Client: The target is Testis expressed 30 from the rainbow trout, *Oncorhynchus mykiss*, and the binder is a nanobody. Both chains are numbered sequentially from their first residue.
Target sequence: MTIPFGEKHLVAVLSIPANASDVQTAVILTHGAGGDMNFKHLVSLAHALSSNGLLCLRFTCKCLNLVYRVKAYHAVWEYLKNLEKFTIRNIFLGGKQSKLFYNLN
Starting nanobody: QVQLVESGGGLVQAEGSLRLSCLVSGDTLIGSPIGWYRQAPGKQREFVARIFSYAPDEYADSVRGRFTISKDNSKKTLYLQMGSLQPEDTAVYYCRLRSFDDYWGQGTQVTVSS

Predicted complex (target, then binder):
Amino acid sequence: MTIPFGEKHLVAVLSIPANASDVQTAVILTHGAGGDMNFKHLVSLAHALSSNGLLCLRFTCKCLNLVYRVKAYHAVWEYLKNLEKFTIRNIFLGGKQSKLFYNLN
Amino acid sequence: QVQLVESGGGLVQAEGSLRLSCLVSGDTLIGSPIGWYRQAPGKQREFVARIFSYAPDEYADSVRGRFTISKDNSKKTLYLQMGSLQPEDTAVYYCRLRSFDDYWGQGTQVTVSS
């Protein structure tokens, strides 16, 4: 899927839990330098999180500029908050180089 | 607590214009999605417009090109400029903020006479 971002788009994949009606928490996953959203570790993590009832979004951001990446995370966060099918209360950020998740709410 | 107060509604003739305002008070998350919805008599509430930080604003097809959403962060106010109004635009207009919870304003009545 794609998420509008300025005059461009972010490419993303959404992993939805089996019990979608109970979803209140989402996790945003992105890759490290030189990778993309389909890195095996990231895919495995997304499936593990969604199996535990978390809405998981992976997206690709090839640009290494920090300010650009922060804006991309914010755009993805806004996309998740605007999903009419879910009442997302908490959104966490995770990545390839970190086991730590940050609450962006 | 978060509160949303709409204003600027009223009676206007077809092809007329109105500007709605939504004053946001209380502690909100920076960048929380905010937009306009409307409910005509006997119908379900429908999406009208929403604003994004880094993407083009979104409009329902029925209002695209006639309505413009904007905000003034210094005044904590969301706006909806409505032009080329038609009788089918008659509704109660609500602002909605999606922060920790869904917050809705009380609504402001817009009536478009033919």

Consultant: Every structure and effect we discuss is computed by a structural model, so treat it as likely but not verified by any measurement.

Client: The starting design is the first incumbent. Gain, loss or no change from Y54W + R98Q?

Consultant: Loss, the model predicts, so the incumbent stays. The binder's Tyr54, in CDR2, packs against the target's Phe5, Lys71 and His74 and pairs backbone to backbone with Gly6. Arg98, in CDR3, sends side-chain hydrogen bonds to the backbone of Lys81, Leu83 and Phe86. Neither replacement is placed reliably, so its new contacts are unknown. Gln98 lacks arginine's charge and Trp54 is bulkier than tyrosine; either could hurt, and this step cannot separate them.

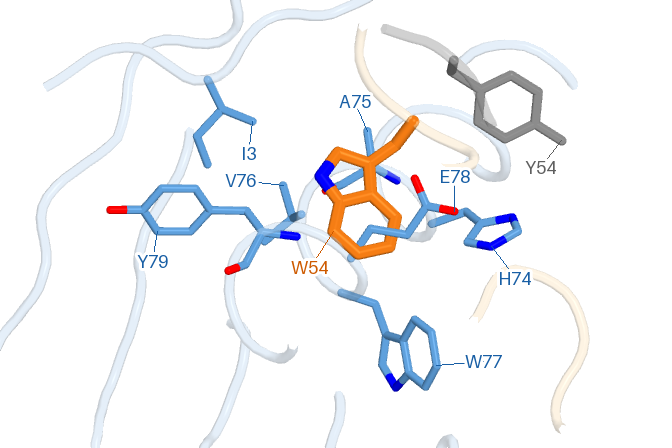
Close-up of Y54W, laid onto the earlier design's pose, near target His74, Trp77 and Glu78; the old side chain is gray, the new one orange and the target's residues blue. Here and below, any dashes link polar atoms that lie close in one sampled model; a bond that most other predictions lack is treated as absent in the text.

Client: Is it true, as my colleague thinks, that the S53A variant binds the target more poorly than the incumbent?

Consultant: Yes, your colleague is probably right, going by the prediction, and Ser53 is kept. This CDR2 residue meets the target's Glu78 twice, through its backbone and through its side chain. Alanine has no hydroxyl, so the side-chain hydrogen bond cannot form, which probably explains the drop. The model is unsure how the altered loop sits.

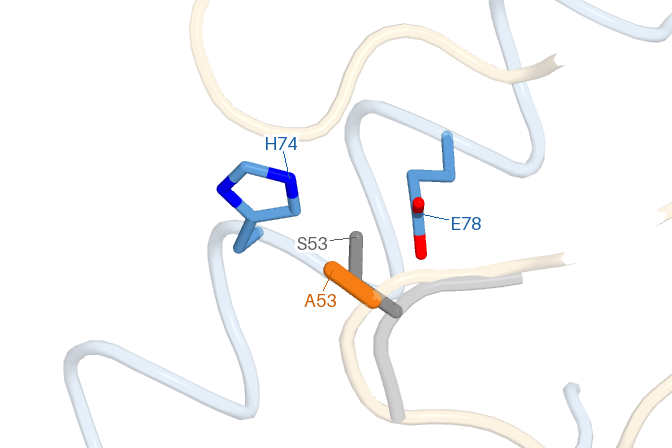
Close-up of S53A with target residues His74 and Glu78.

Client: Would the nanobody bind better or worse after F52V, also in CDR2?

Consultant: Better, according to the model, and Val52 is carried forward. Phe52 packs on the target's Glu78, whereas Val52 only grazes it. Nearby, Tyr54 gains a hydrogen bond to His74 and packing on Ala75, while Arg50 loses its hydrogen bond to Asn82. A plausible reading is that a large aromatic ring gains little from lying against a charged glutamate, so trimming it costs little.

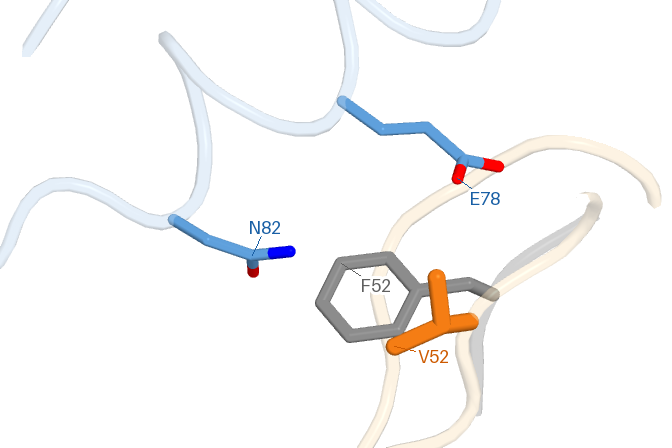
Close-up of F52V with target residues Glu78 and Asn82.

Client: Working now from the Val52 design, gain, loss or no change from P33Y + Y54F?

Consultant: Loss, and a large one by prediction; neither mutation is kept. Pro33, in CDR1, packs on the target's Trp77 and Lys81. Tyr54 packs on Phe5, Lys71, His74 and Ala75, and hydrogen-bonds to His74. Phenylalanine lacks the hydroxyl needed for that last bond, which may contribute. Tyr33 is also far bulkier than proline, though, and with no dependable pose for either residue the blame stays shared.

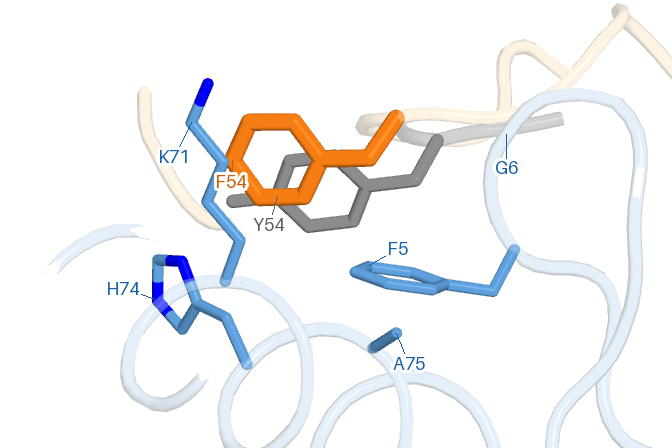
Close-up of Y54F with target residues Phe5, Gly6, Lys71, His74 and Ala75.

Client: My colleague expects the R98H variant to bind more poorly than the incumbent. Is that so?

Consultant: Yes, and much more poorly, the model suggests, so Arg98 remains. Its side chain hydrogen-bonds to the backbone of the target's Lys81 and packs on that same residue. Histidine is shorter and usually uncharged, so it probably cannot replace arginine's long reach. The model finds no trustworthy position for it.

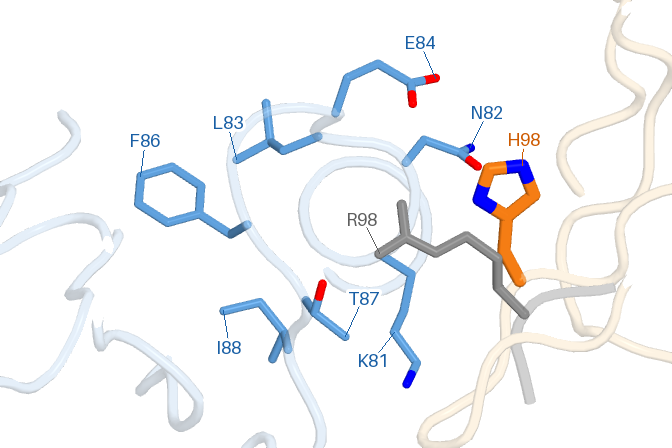
Close-up of R98H, laid onto the earlier design's pose, with target residues including Lys81, Leu83 and Phe86.

Client: Would binding be better or worse after S53E?

Consultant: Much worse, apparently, if the prediction holds; the incumbent is unchanged. Ser53 hydrogen-bonds to the target's Glu78 through both backbone and side chain. Glu53 would set a second negative charge beside that glutamate, and repulsion is the likely problem. No clear pose emerges to show where the new side chain goes.

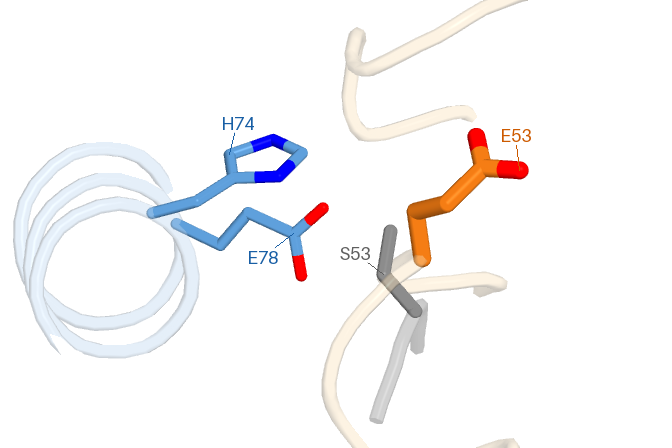
Close-up of S53E, laid onto the earlier design's pose, with target residues His74 and Glu78.

Client: Gain, loss or no change from G31Y + A55W?

Consultant: Loss, on the model's ranking, and both mutations are dropped. Gly31, in CDR1, gives a backbone hydrogen bond to the target's His74, and Ala55, in CDR2, packs on Pro4. Both are small residues replaced by large aromatic ones, so crowding is a reasonable suspicion. The modelled placement is too uncertain to confirm it, or to say which mutation matters more.

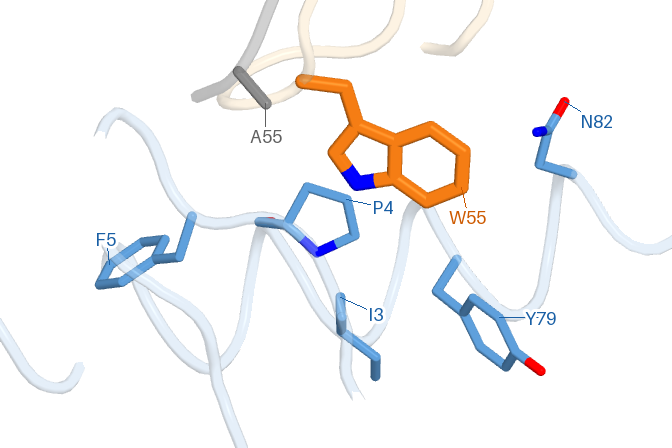
Close-up of A55W with target residues Ile3, Pro4, Phe5, Tyr79 and Asn82.

Client: Is the S53N variant a poorer binder than the incumbent, as my colleague believes?

Consultant: Yes, your colleague's view matches the prediction, and Ser53 stays. Asparagine is polar and uncharged, so it could in principle still hydrogen-bond to the target's Glu78 as serine does. Its side chain is larger, however, and may not fit as neatly. That is tentative, since the model does not settle on a pose and the contacts alone do not explain the loss.

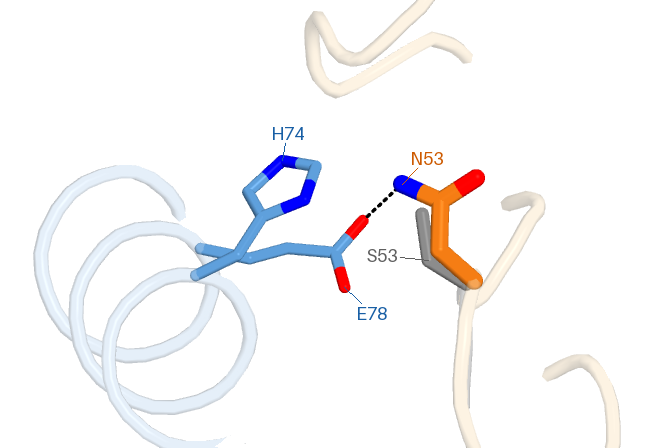
Close-up of S53N with target residues His74 and Glu78.

Client: Would the nanobody do better or worse with R50F + Y54D?

Consultant: Far worse, the model expects, so the incumbent holds. Arg50, in CDR2, packs on the target's Asn82 and forms a salt bridge with Glu84; phenylalanine has no charge to maintain that bridge. Asp54 gives up the aromatic ring that Tyr54 lays against Phe5, Lys71, His74 and Ala75. Either change could be costly, and this pair does not tell us how the damage divides.

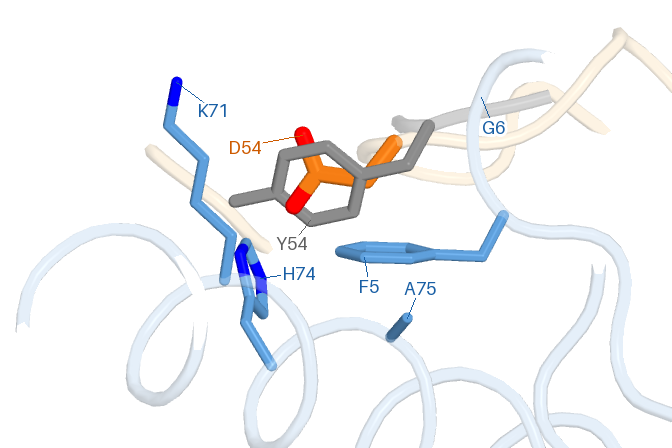
Close-up of Y54D, laid onto the earlier design's pose, with target residues Phe5, Gly6, Lys71, His74 and Ala75.

Client: Then take position 50 alone. Gain, loss or no change from R50I?

Consultant: Loss, again predicted to be large, and Arg50 is retained. Here the mutation stands by itself, so the effect belongs to this position. Isoleucine can offer greasy contact but no positive charge, so the salt bridge with the target's Glu84 must go. That is the likeliest reason, although the variant's own pose is poorly defined.

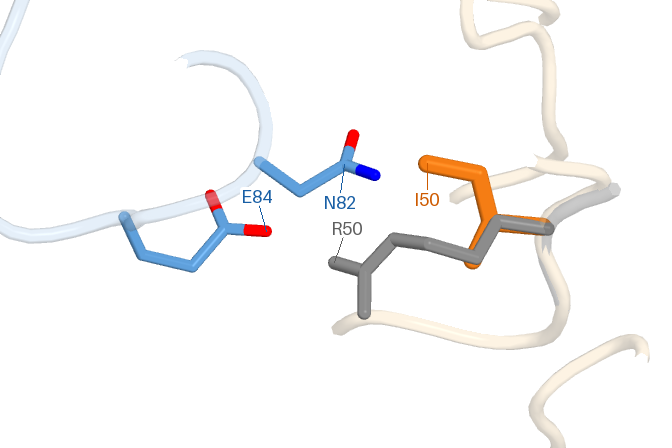
Close-up of R50I, laid onto the earlier design's pose, with target residues Asn82 and Glu84.

Client: My colleague thinks the S32T + S53K variant binds more poorly than the incumbent. Do you agree?

Consultant: Yes; the model puts it far behind, and neither mutation is adopted. Ser32, in CDR1, makes only slight contact with the target's Trp77, while Ser53 holds Glu78 with two hydrogen bonds. Lys53 carries the charge opposite to Glu78, so attraction might have been expected to help. Lysine's length may be the obstacle, but the pose is unresolved and Thr32 changed at the same time.

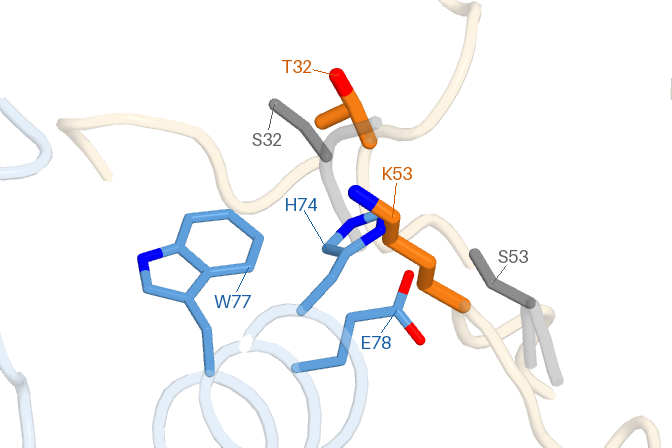
Close-up of S32T + S53K, laid onto the earlier design's pose, with target residues His74, Trp77 and Glu78.

Client: Would the nanobody bind more strongly or more weakly after S53T + F100Q?

Consultant: More strongly, by the model's estimate, and both mutations join Val52 in the new incumbent. Thr53 keeps both of serine's hydrogen bonds to the target's Glu78, presumably because it retains the hydroxyl. In CDR3, Phe100 packs on Asn105, whereas Gln100 only brushes Lys81 and Arg89. Gly31 loses its backbone bond to His74, evidently without spoiling the result. The two mutations came together, so the credit cannot be assigned to either.

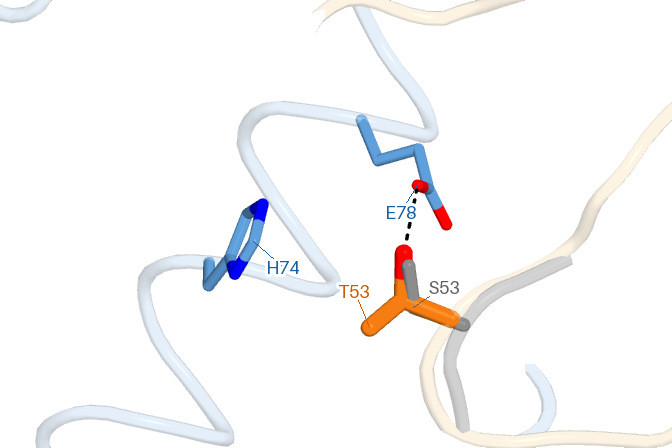
Close-up of S53T with target residues His74 and Glu78.

Client: From this new incumbent, gain, loss or no change from R98Y?

Consultant: Loss, and a heavy one in the prediction; Arg98 stays. In this design its side chain hydrogen-bonds to the backbone of the target's Lys81 and Phe86 and packs on Lys81. Tyrosine can form hydrogen bonds, but it is a rigid, uncharged ring and probably cannot serve several partners as arginine does. Its modelled position is too vague to test that idea.

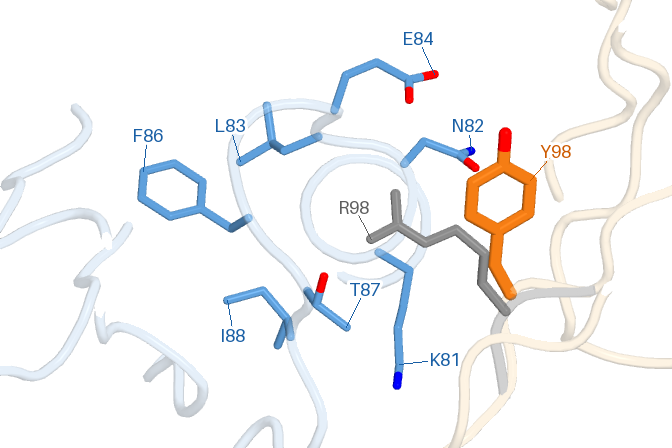
Close-up of R98Y, laid onto the earlier design's pose, with target residues including Lys81, Leu83 and Phe86.

Client: Is it true, as my colleague thinks, that V52L binds more poorly than the incumbent?

Consultant: No, it is predicted to bind more strongly, and Leu52 replaces Val52 in the incumbent. Val52 merely skims the target's Glu78, while Leu52 packs on Pro4, a hydrophobic partner that probably suits it better. Thr53 also gains a hydrogen bond to His74 and packs on it, and Ala55 now reaches Phe5. In exchange, Tyr54 gives up its hydrogen bond to His74 and its packing on Ala75.

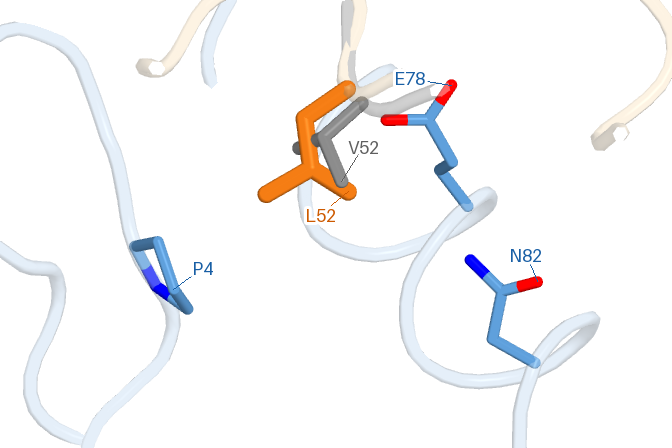
Close-up of V52L with target residues Pro4, Glu78 and Asn82.

Client: Would the nanobody bind better or worse after D57N, at the edge of CDR2?

Consultant: Neither; binding should be similar, so the incumbent is left alone. Asp57 has no lasting contact with the target, and Asn57 has none either. That probably explains why removing a negative charge here matters so little. Ala55 does lose its packing on Phe5, which suggests that this contact is not decisive.

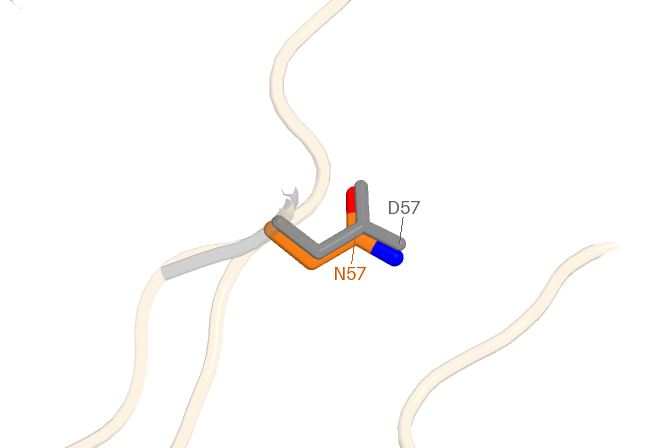
Close-up of D57N, with no target residue near enough to be drawn.

Client: Gain, loss or no change from P33I?

Consultant: Loss, and the model ranks it far lower, so Pro33 is kept. The contacts alone would not suggest so large a drop: Ile33 still packs on the target's Trp77 and Lys81, and adds Glu78. What disappears is the backbone hydrogen bond from Ser99, in CDR3, to Lys81. Proline's rigidity may help hold the site in shape, but that is only an inference.

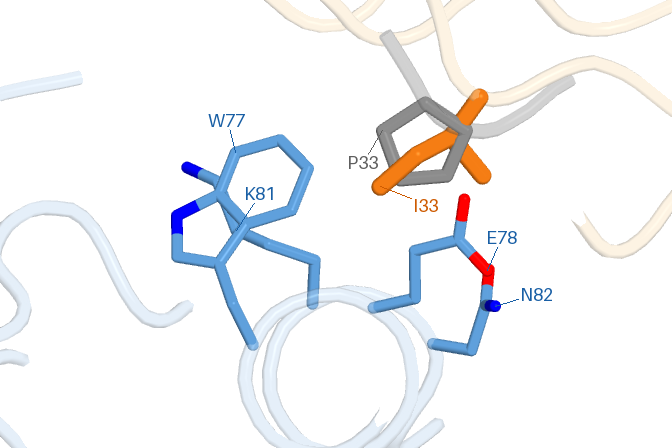
Close-up of P33I with target residues Trp77, Glu78, Lys81 and Asn82.

Client: Does L29G, in CDR1, bind more poorly than the incumbent, as my colleague supposes?

Consultant: Yes, the prediction sides with your colleague, and Leu29 stays. Neither Leu29 nor Gly29 has a steady contact with the target, so any effect must be indirect. Thr53 loses its hydrogen bond to and packing on His74, and Ala55 leaves Phe5, while Tyr54 regains His74 and Ala75. Glycine is more flexible and lacks leucine's side chain, which may loosen the neighbouring loops.

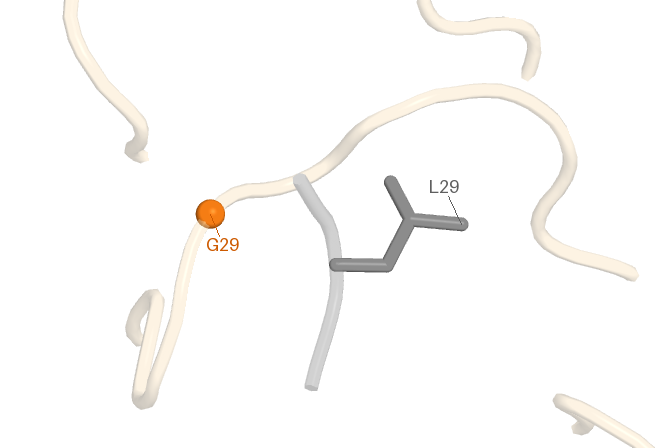
Close-up of L29G, the old binder laid onto the new pose, with no target residue near enough to be drawn.

Client: Would binding be better or worse after R98S?

Consultant: Worse, most likely, on the model's ranking, and Arg98 remains in the incumbent. Arginine's side chain hydrogen-bonds to the backbone of the target's Lys81, Leu83 and Phe86; Ser98 reaches only Lys81. Its short side chain probably explains that. Arg45 gains a salt bridge with Glu84 and Arg96 a bond to the backbone of Lys81, but Tyr37 loses its bond to Glu84 and Thr53 its bond to His74. The gains evidently do not compensate.

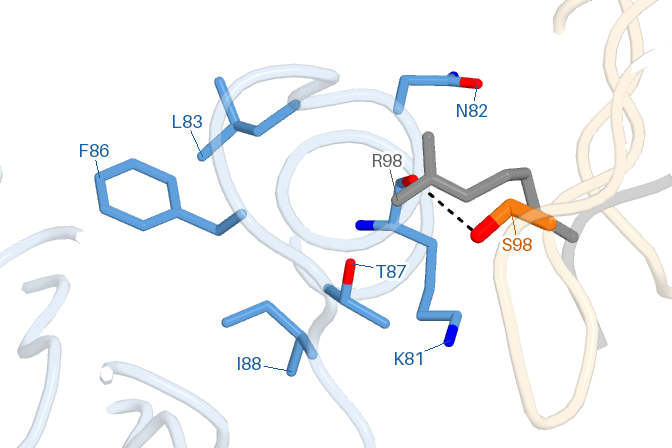
Close-up of R98S with target residues Lys81, Asn82, Leu83, Phe86, Thr87 and Ile88.

Client: Which design is the overall best, then?

Consultant: The one carrying F52L + S53T + F100Q relative to the start. It is predicted to bind far better than the starting design, though the model is only moderately confident in its interface.
Final nanobody: QVQLVESGGGLVQAEGSLRLSCLVSGDTLIGSPIGWYRQAPGKQREFVARILTYAPDEYADSVRGRFTISKDNSKKTLYLQMGSLQPEDTAVYYCRLRSQDDYWGQGTQVTVSS

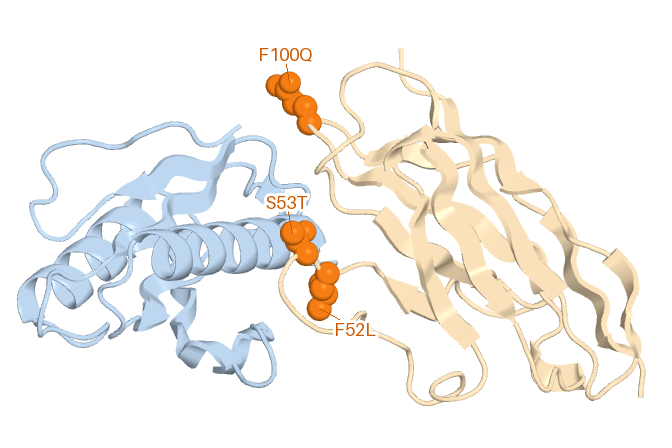
The whole final complex, target pale blue and nanobody pale orange, with the side chains that differ from the start shown as orange spheres.

Client: What does this target want from a binder?

Consultant: The predictions favor a long, positively charged arginine at two positions. Arg50 pairs with the target's Glu84, and Arg98 reaches the backbone of Lys81, Leu83 and Phe86; every replacement tried at either position ranked lower. Position 53 favors a small side chain with a hydroxyl to meet Glu78. Alanine, asparagine and glutamate all fell short there, as did lysine in a paired step, while threonine came through in a pair that gained. Position 52 favors a mid-sized greasy residue, with leucine against Pro4 ahead of valine, and valine ahead of phenylalanine.

Pro33 is best left alone, since even isoleucine, which keeps its contacts, ranked far lower. Tyr54 also looks worth keeping beside Phe5, Lys71 and His74, but its replacements were always tested with another mutation, so that advice is weaker. The same doubt covers bulky aromatics at 31 and 55, and the benefit of Gln100. Leu29 seems to matter without touching the target, whereas Asp57 tolerates asparagine. The salt bridges from Arg96 to Glu84 and from Asp101 to Arg89 appear in the final model, but no step tested them, so keeping them is simply prudent.